Designing an antibody against Giardia ribosomal protein L38E

Our binder, an antibody Fv, covers a surface of the large-subunit ribosomal protein L38E from Giardia intestinalis that spans its N-terminal tail, several strands and their neighboring loops. Every structure and outcome here is a computed prediction, not a measurement.

Target: MPNTITEENLMKMIADGRGKRLVVKSYSTGRLQGKVKLKLRTSKYLYTLTVPNADDAKSIVKGCKDKVEVQYVNDSE

Starting design: VH: EVQLVESGGGLVQPGGSLRLSCAASGFTDDDDGYHWVRQAPGKGLEWVGWISPELNSIDYADSVKGRFTISADTSKNTAYLQMNSLRAEDTAVYYCARGHNAMDYWGQGTLVTVSS VL: DIQMTQSPSSLSASVGDRVTITCRASQDIDEDLAWYQQKPGKAPKLLIYSADSLASGVPSRFSGSGSGTDFTLTISSLQPEDFATYYCQQYDDEPSTFGQGTKVEIK

Backbone model:
Amino acid sequence: MPNTITEENLMKMIADGRGKRLVVKSYSTGRLQGKVKLKLRTSKYLYTLTVPNADDAKSIVKGCKDKVEVQYVNDSE
Amino acid sequence: EVQLVESGGGLVQPGGSLRLSCAASGFTDDDDGYHWVRQAPGKGLEWVGWISPELNSIDYADSVKGRFTISADTSKNTAYLQMNSLRAEDTAVYYCARGHNAMDYWGQGTLVTVSS
Amino acid sequence: DIQMTQSPSSLSASVGDRVTITCRASQDIDEDLAWYQQKPGKAPKLLIYSADSLASGVPSRFSGSGSGTDFTLTISSLQPEDFATYYCQQYDDEPSTFGQGTKVEIK
Repeated sequence: MPNTITEENLMKMIADGRGKRLVVKSYSTGRLQGKVKLKLRTSKYLYTLTVPNADDAKSIVKGCKDKVEVQYVNDSE
Repeated sequence: EVQLVESGGGLVQPGGSLRLSCAASGFTDDDDGYHWVRQAPGKGLEWVGWISPELNSIDYADSVKGRFTISADTSKNTAYLQMNSLRAEDTAVYYCARGHNAMDYWGQGTLVTVSS
Repeated sequence: DIQMTQSPSSLSASVGDRVTITCRASQDIDEDLAWYQQKPGKAPKLLIYSADSLASGVPSRFSGSGSGTDFTLTISSLQPEDFATYYCQQYDDEPSTFGQGTKVEIK
């Protein structure tokens, strides 16, 4: 299952150097339409934060992009 | 060395309550969450819910929301499943599990039977 | 909720056969999929995580593939101990969900 985390915990993990890659997945269809998942892949776990829009995702990424590799992905639909 | 042991299963009437425990030992990683997965007799696996004390995260399957509560006592390495307003369809073997996002470690299961 | 659909529901095969089980997700789940084996009367055992990563201690005849919506578990040469039911599980979105299972019977 997804390890759902808060923005606060996500930013702390990244600041602590725990993240290998942050995947930013945008959803154009379905239940999550218009939302963005921020998936932090670590050496051990995948952690997920869902935000309501691209602006919120952009704000978070701006605060951490120099500390973790960022990858952008759209849903396959 | 790594072990999960469920307990607290038994026979209960509809509308009744039970509390299951999952005692963990031998784990070196405190960050793992506890998952509850159930399996009705002759049926498949159903995820019930989980708790991550590290992440302050709790979630439930829709089928049990409002009736079941998951908690943990990290000082005892134990998770709990409080089941209220039990129904016949809650009859199942209840497993606790831990690991990465997939569940590497599973207990033996404890049987809950809800019957008049 | 993400629906996970396995095919086939059951199959019979001989020792040495190549067995393929499929799992389809109702929406894109990237590679966030696990496979489990469950023998009668026992807890499930993790075989594959992240769609294609073999769990520790699992024989190399087991392999997984796929991403997105279509996933496959393959047993390259079926052994008598592989009689079991196999489940896929997505862990991309809450609630986590399992497929309905595929029962593998040895002829």

Numbering is sequential along each chain. Binder residues are marked VH or VL, and unmarked residues are the target's. Each variant is built on the running best, initially the starting design, and compared with it.

How does VL D92Q compare with the running best? Its predicted affinity falls short. VL Asp92, in CDR-L3, forms salt bridges with Lys37 and Lys39. Glutamine can hydrogen-bond but has no charge, and the variant finds no reliable pose, suggesting that these lysines need an acidic partner.

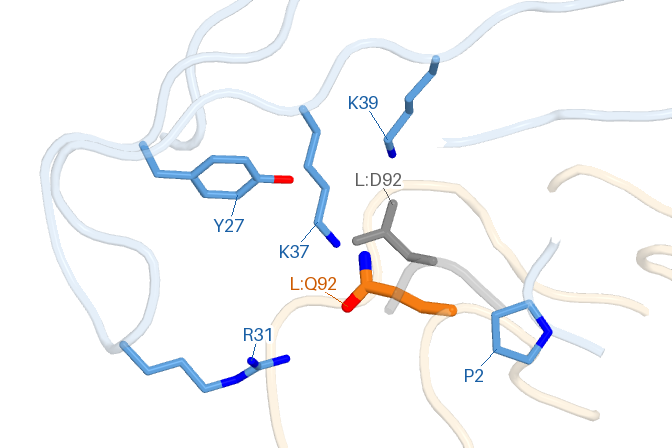
VL D92Q near Lys37 and Lys39, with the old side chain gray, the new one orange and target residues blue. In every panel, a dashed line is a polar contact in that particular model; a bond that most other predictions lack is treated as absent in the text.

Does VL A55E cost us anything? No, it gains predicted binding and becomes the running best. VL Ala55, in CDR-L2, has no lasting contact, whereas glutamate reaches Lys44 and forms a salt bridge, the likely source of the gain.

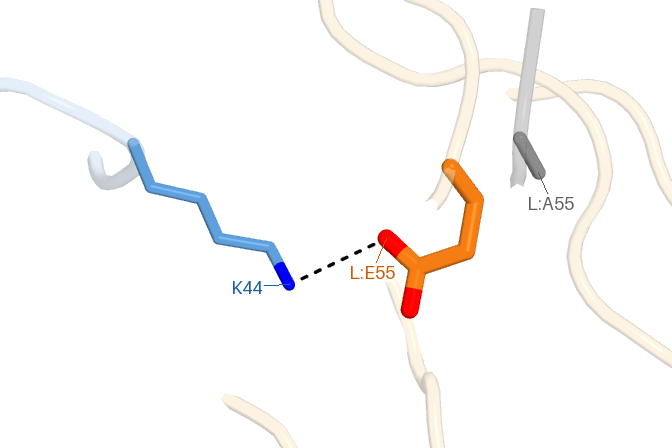
VL A55E beside Lys44.

What does VL E31D do to binding strength? Predicted strength drops sharply. VL Glu31, in CDR-L1, pairs with Arg21 and Arg41 and lies against the latter. Aspartate keeps the charge but is one carbon shorter, and no dependable pose emerges, so reach probably matters too.

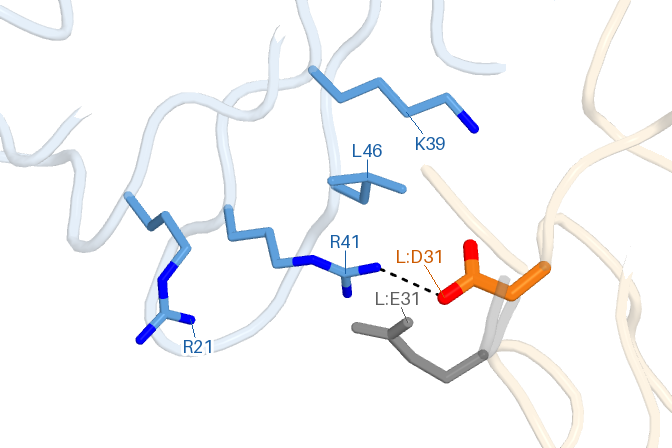
VL E31D near Arg21 and Arg41.

Will the target be held less tightly after VH W50Y + VL D32L + VL Y49T + VL D93V? Yes, far less tightly in the prediction, with no credible pose. VH Trp50 rests on Met1 and Asn3, and framework residue VL Tyr49 on Lys44. VL Asp32 pairs with Lys39 and Arg41, and VL Asp93 with Arg31 and Lys37. Rings shrink and charges vanish together, so we cannot single out a cause.

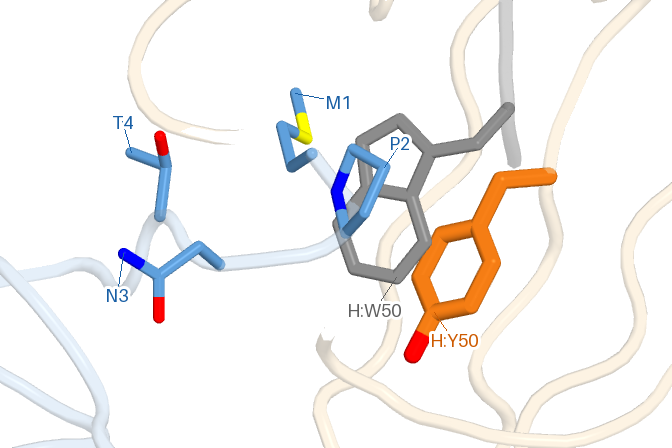
VH W50Y near Met1 and Asn3.

How does VL D28Q + VL D30Q + VL Y91I + VL E94Q compare? It falls short in predicted affinity. In CDR-L1, VL Asp28 loses its salt bridge to Lys25, and VL Asp30 those to Lys25 and Lys39. The glutamines offer hydrogen bonds instead, perhaps a poor trade. VL Ile91 keeps the tyrosine's contact with Met1 and adds Pro2, while VL Gln94 hydrogen-bonds to Pro2's backbone and Thr4, but the set still loses.

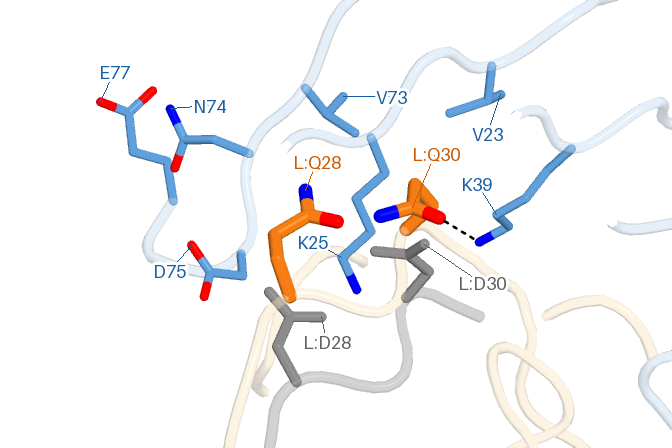
VL D28Q + VL D30Q near Val23, Lys25, Lys39 and Glu77.

Does VL E55Q cost us anything? Yes, predicted binding is lost. The salt bridge to Lys44 goes, and glutamine makes no stable contact. Since its size is similar and alanine also does worse, the charge appears to be what helps.

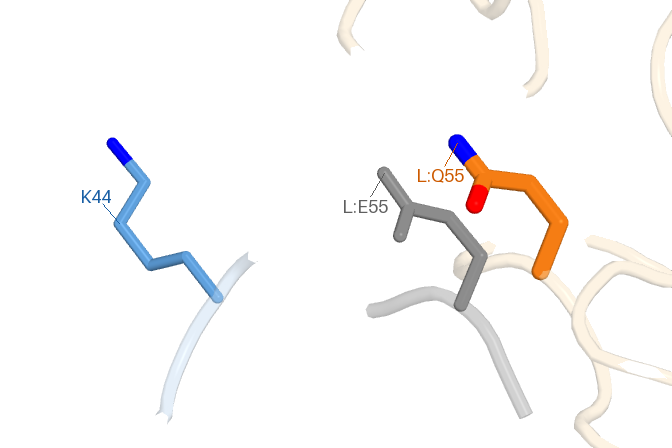
VL E55Q beside Lys44.

What is the impact of VL D32E + VL D52T + VL D93E + VL S96I? Computed binding strength decreases. The lengthened acids keep their salt bridges, and VL position 52 stays off the target. VL Ile96 touches Pro2, where serine hydrogen-bonded to Met1's backbone. VH Asn101 also loses its bond to that backbone, and VL Glu31 lets go of Arg21. Any of these changes may contribute.

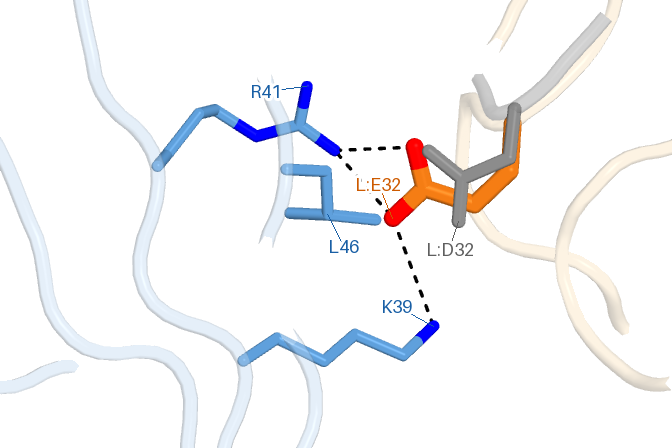
VL D32E beside Lys39, Arg41 and Leu46.

Will the target be bound less tightly after VL Y91K? Yes, the predicted loss is large, and no trustworthy pose remains. VL Tyr91, in CDR-L3, lies against Met1. Lysine removes the ring and brings positive charge toward a basic surface, and either could hurt.

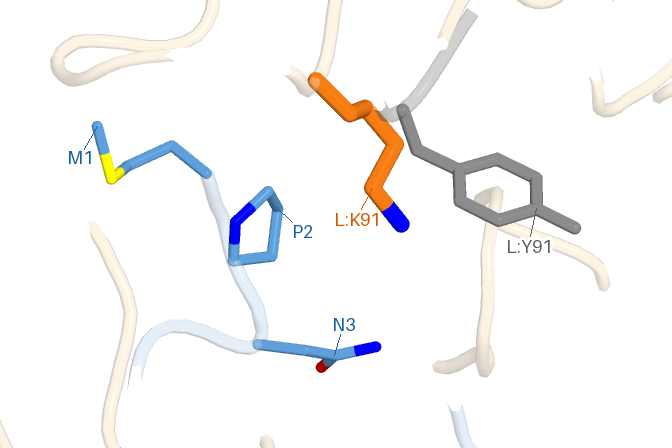
VL Y91K near Met1, Pro2 and Asn3.

How does VH D59Y measure up? Its modelled affinity is lower. VH Asp59, in CDR-H2, only grazes Met1, and tyrosine finds no lasting partner. VH Trp50 loses Asn3 and VH Leu55 loses Tyr47, so the bulkier ring may unsettle its neighbors.

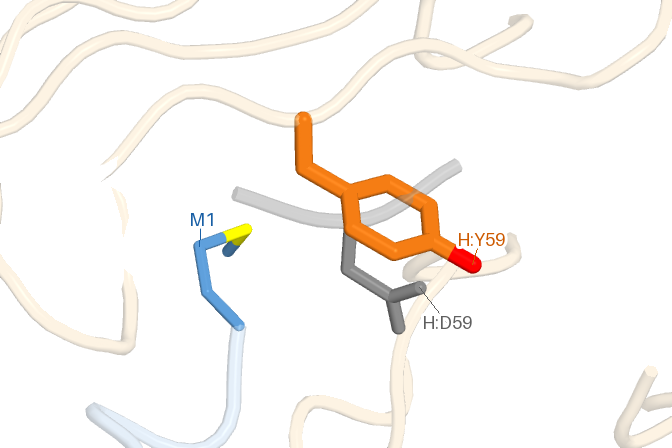
VH D59Y near Met1.

Is there a cost to VH T28S + VH D30S + VL D32E + VL E94Q? Yes, predicted binding weakens. The CDR-H1 serines and VL Gln94 at most brush the target. VL Glu32 keeps Lys39 but gives up Arg41 and Leu46. Elsewhere VH Glu54 gains a salt bridge to Arg18, while VH Asp104 loses one to Lys44. The blame cannot be divided.

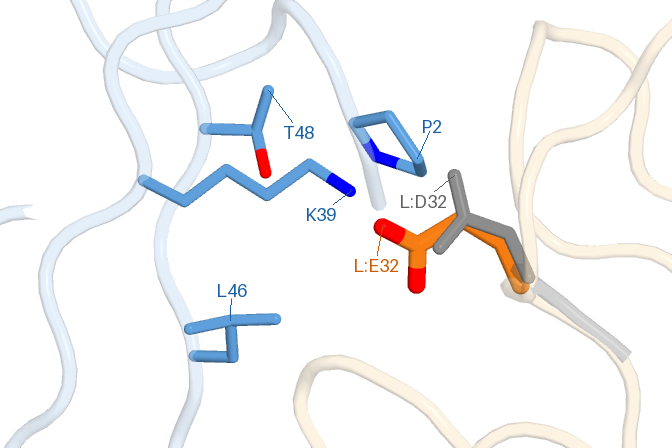
VL D32E near Lys39 and Leu46, with the old binder laid onto the new pose.

What does VL D32E do alone? Predicted binding strength decreases. Like aspartate, glutamate pairs with Lys39 and Arg41 and touches Leu46, so the contacts do not explain the loss. Notice that CDR-L1 prefers the longer acid at VL position 31 and the shorter one next door.

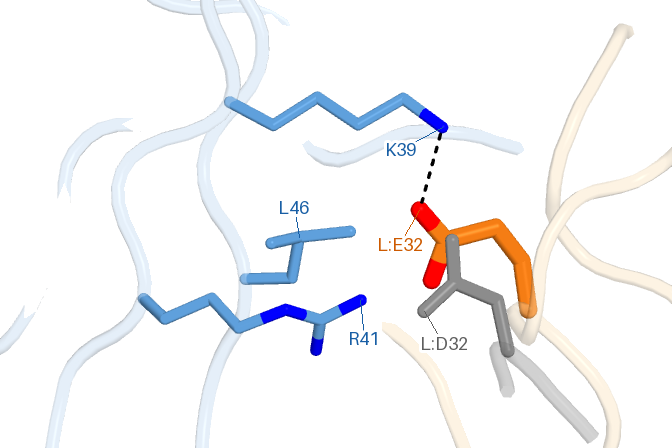
VL D32E beside Lys39, Arg41 and Leu46.

Will the grip loosen after VH D59L + VH N101V + VL D30Q + VL D93W? Yes, greatly in the prediction, with no convincing pose. VH Asn101, in CDR-H3, hydrogen-bonds to the backbone of Met1 and Leu46, which a valine side chain cannot do. The VL mutations remove acids facing Lys25, Lys39, Arg31 and Lys37, while VH Asp59 has little contact to lose. The causes are entangled.

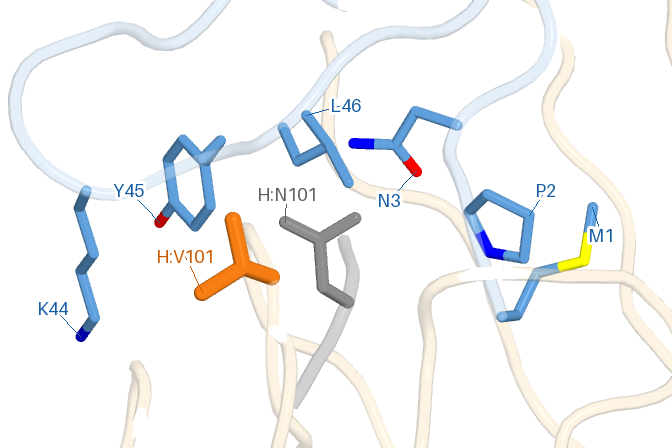
VH N101V near Met1, Tyr45 and Leu46, with the variant laid onto the earlier design's pose.

How does VH H100F compare? It falls short in predicted affinity. VH His100, in CDR-H3, hydrogen-bonds to Asn3 and rests against it and Tyr45. Phenylalanine additionally touches Pro2 and Tyr47, but cannot make that bond. The pose shifts, and VH Asn101 loses its bond to Met1's backbone. A polar ring seems to suit this spot better.

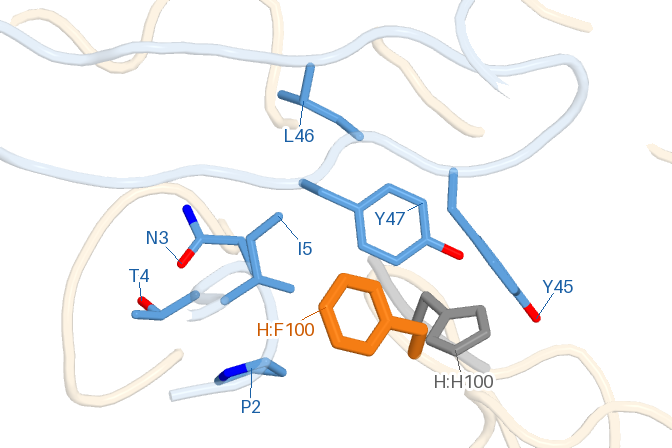
VH H100F among Pro2, Asn3, Tyr45 and Tyr47.

Do we pay for VL E31Q + VL D32W + VL Y49Q + VL D92Q? Yes, predicted binding falls steeply, and no reliable pose is found. The set removes acids facing Arg21, Arg41 and Lys39, plus the ring against Lys44. VL D92Q is harmful alone, but the others' shares are unknown.

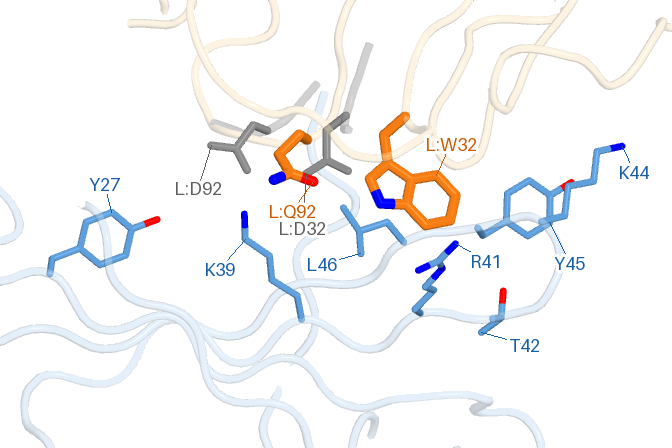
VL D32W + VL D92Q near Tyr27, Lys39, Arg41 and Leu46.

What is the effect of VH L55S? Computed binding strength decreases. VH Leu55, in CDR-H2, nestles against Asn3, Ile5 and Tyr47. Small, polar serine keeps none of these contacts, suggesting that this patch rewards nonpolar bulk.

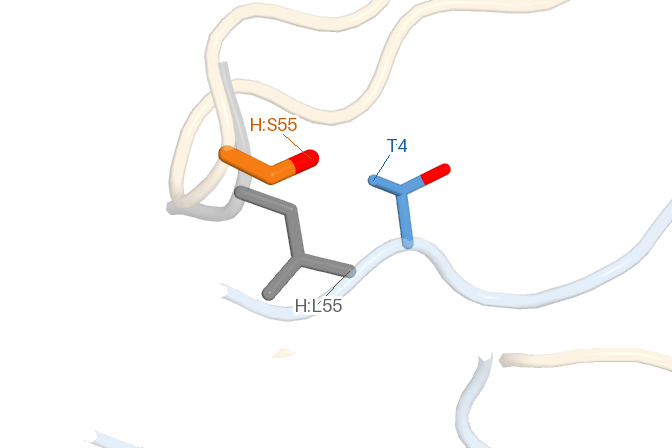
VH L55S near Thr4, with the old binder laid onto the new pose.

Will the target be bound less tightly after VH A102F? No, more tightly in the prediction, and this becomes the running best. VH Ala102, in CDR-H3, makes no stable contact, while phenylalanine lies against Lys44 and Tyr45. Its ring probably helps by covering the lysine's hydrocarbon stem and the tyrosine's ring.

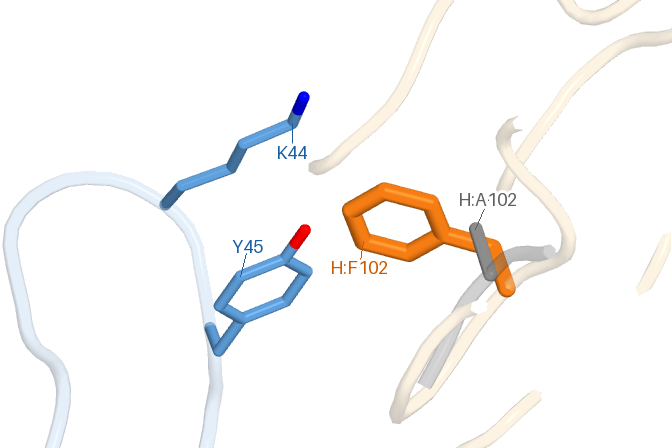
VH A102F beside Lys44 and Tyr45.

How does VH D29I + VH S57L + VL S53T + VL E94Q compare? It outperforms the running best in predicted affinity and replaces it. VH position 29 and VL position 53 have no lasting contact just before or after the change. VH Leu57 meets Thr4 and Ile5, which serine did not, and VL Gln94 settles against Pro2, which glutamate only skimmed. VH Leu55 gives up Asn3 and Ile5, and VH His100 gains Tyr47. The new nonpolar contact is a plausible reason, but no mutation is isolated, and VL E94Q also appears in losing variants.

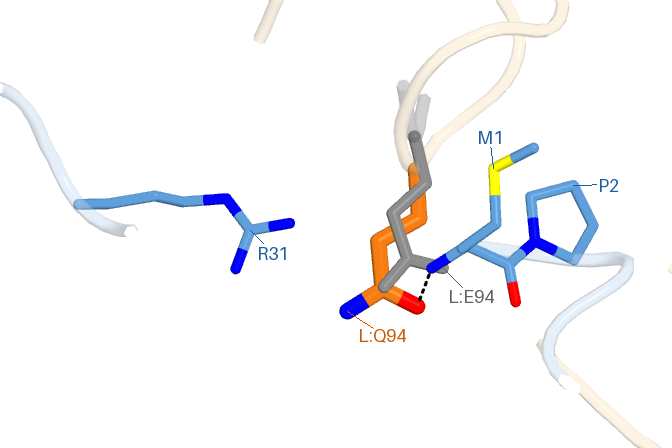
VL E94Q near Met1, Pro2 and Arg31.

That variant is the overall best, with a confidently modelled interface and far better predicted binding than the start. It carries VH D29I + VH S57L + VH A102F + VL S53T + VL A55E + VL E94Q.

Final design: VH: EVQLVESGGGLVQPGGSLRLSCAASGFTIDDDGYHWVRQAPGKGLEWVGWISPELNLIDYADSVKGRFTISADTSKNTAYLQMNSLRAEDTAVYYCARGHNFMDYWGQGTLVTVSS VL: DIQMTQSPSSLSASVGDRVTITCRASQDIDEDLAWYQQKPGKAPKLLIYSADTLESGVPSRFSGSGSGTDFTLTISSLQPEDFATYYCQQYDDQPSTFGQGTKVEIK

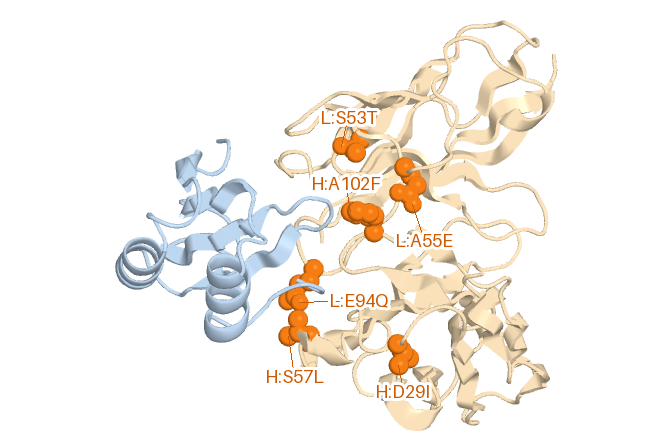
The final complex, with the target pale blue, the binder pale orange and side chains that differ from the start as orange spheres.

So what does this target want? The predictions favor an acidic VL against Arg21, Lys25, Arg31, Lys37, Lys39 and Arg41. The evidence is firmest for Glu31, Asp32 and Asp92 of VL, while its Asp28, Asp30 and Asp93 are changed only in combinations. They also favor VL Glu55, although its bridge to Lys44 is not seen in the final model, where VH Asp104 pairs with that lysine.

From VH, the predictions favor nonpolar side chains beside polar anchors: Phe102 against the target's Lys44 and Tyr45, Leu55 near its Tyr47, and possibly Leu57 on its Thr4 and Ile5. VH His100 sits by Asn3, and VH Asn101 bonds to Leu46's backbone. They disfavor neutralizing the paired acids, swapping acid lengths at VL 31 or 32, lysine at VL 91, tyrosine at VH 59, serine at VH 55 and phenylalanine at VH 100.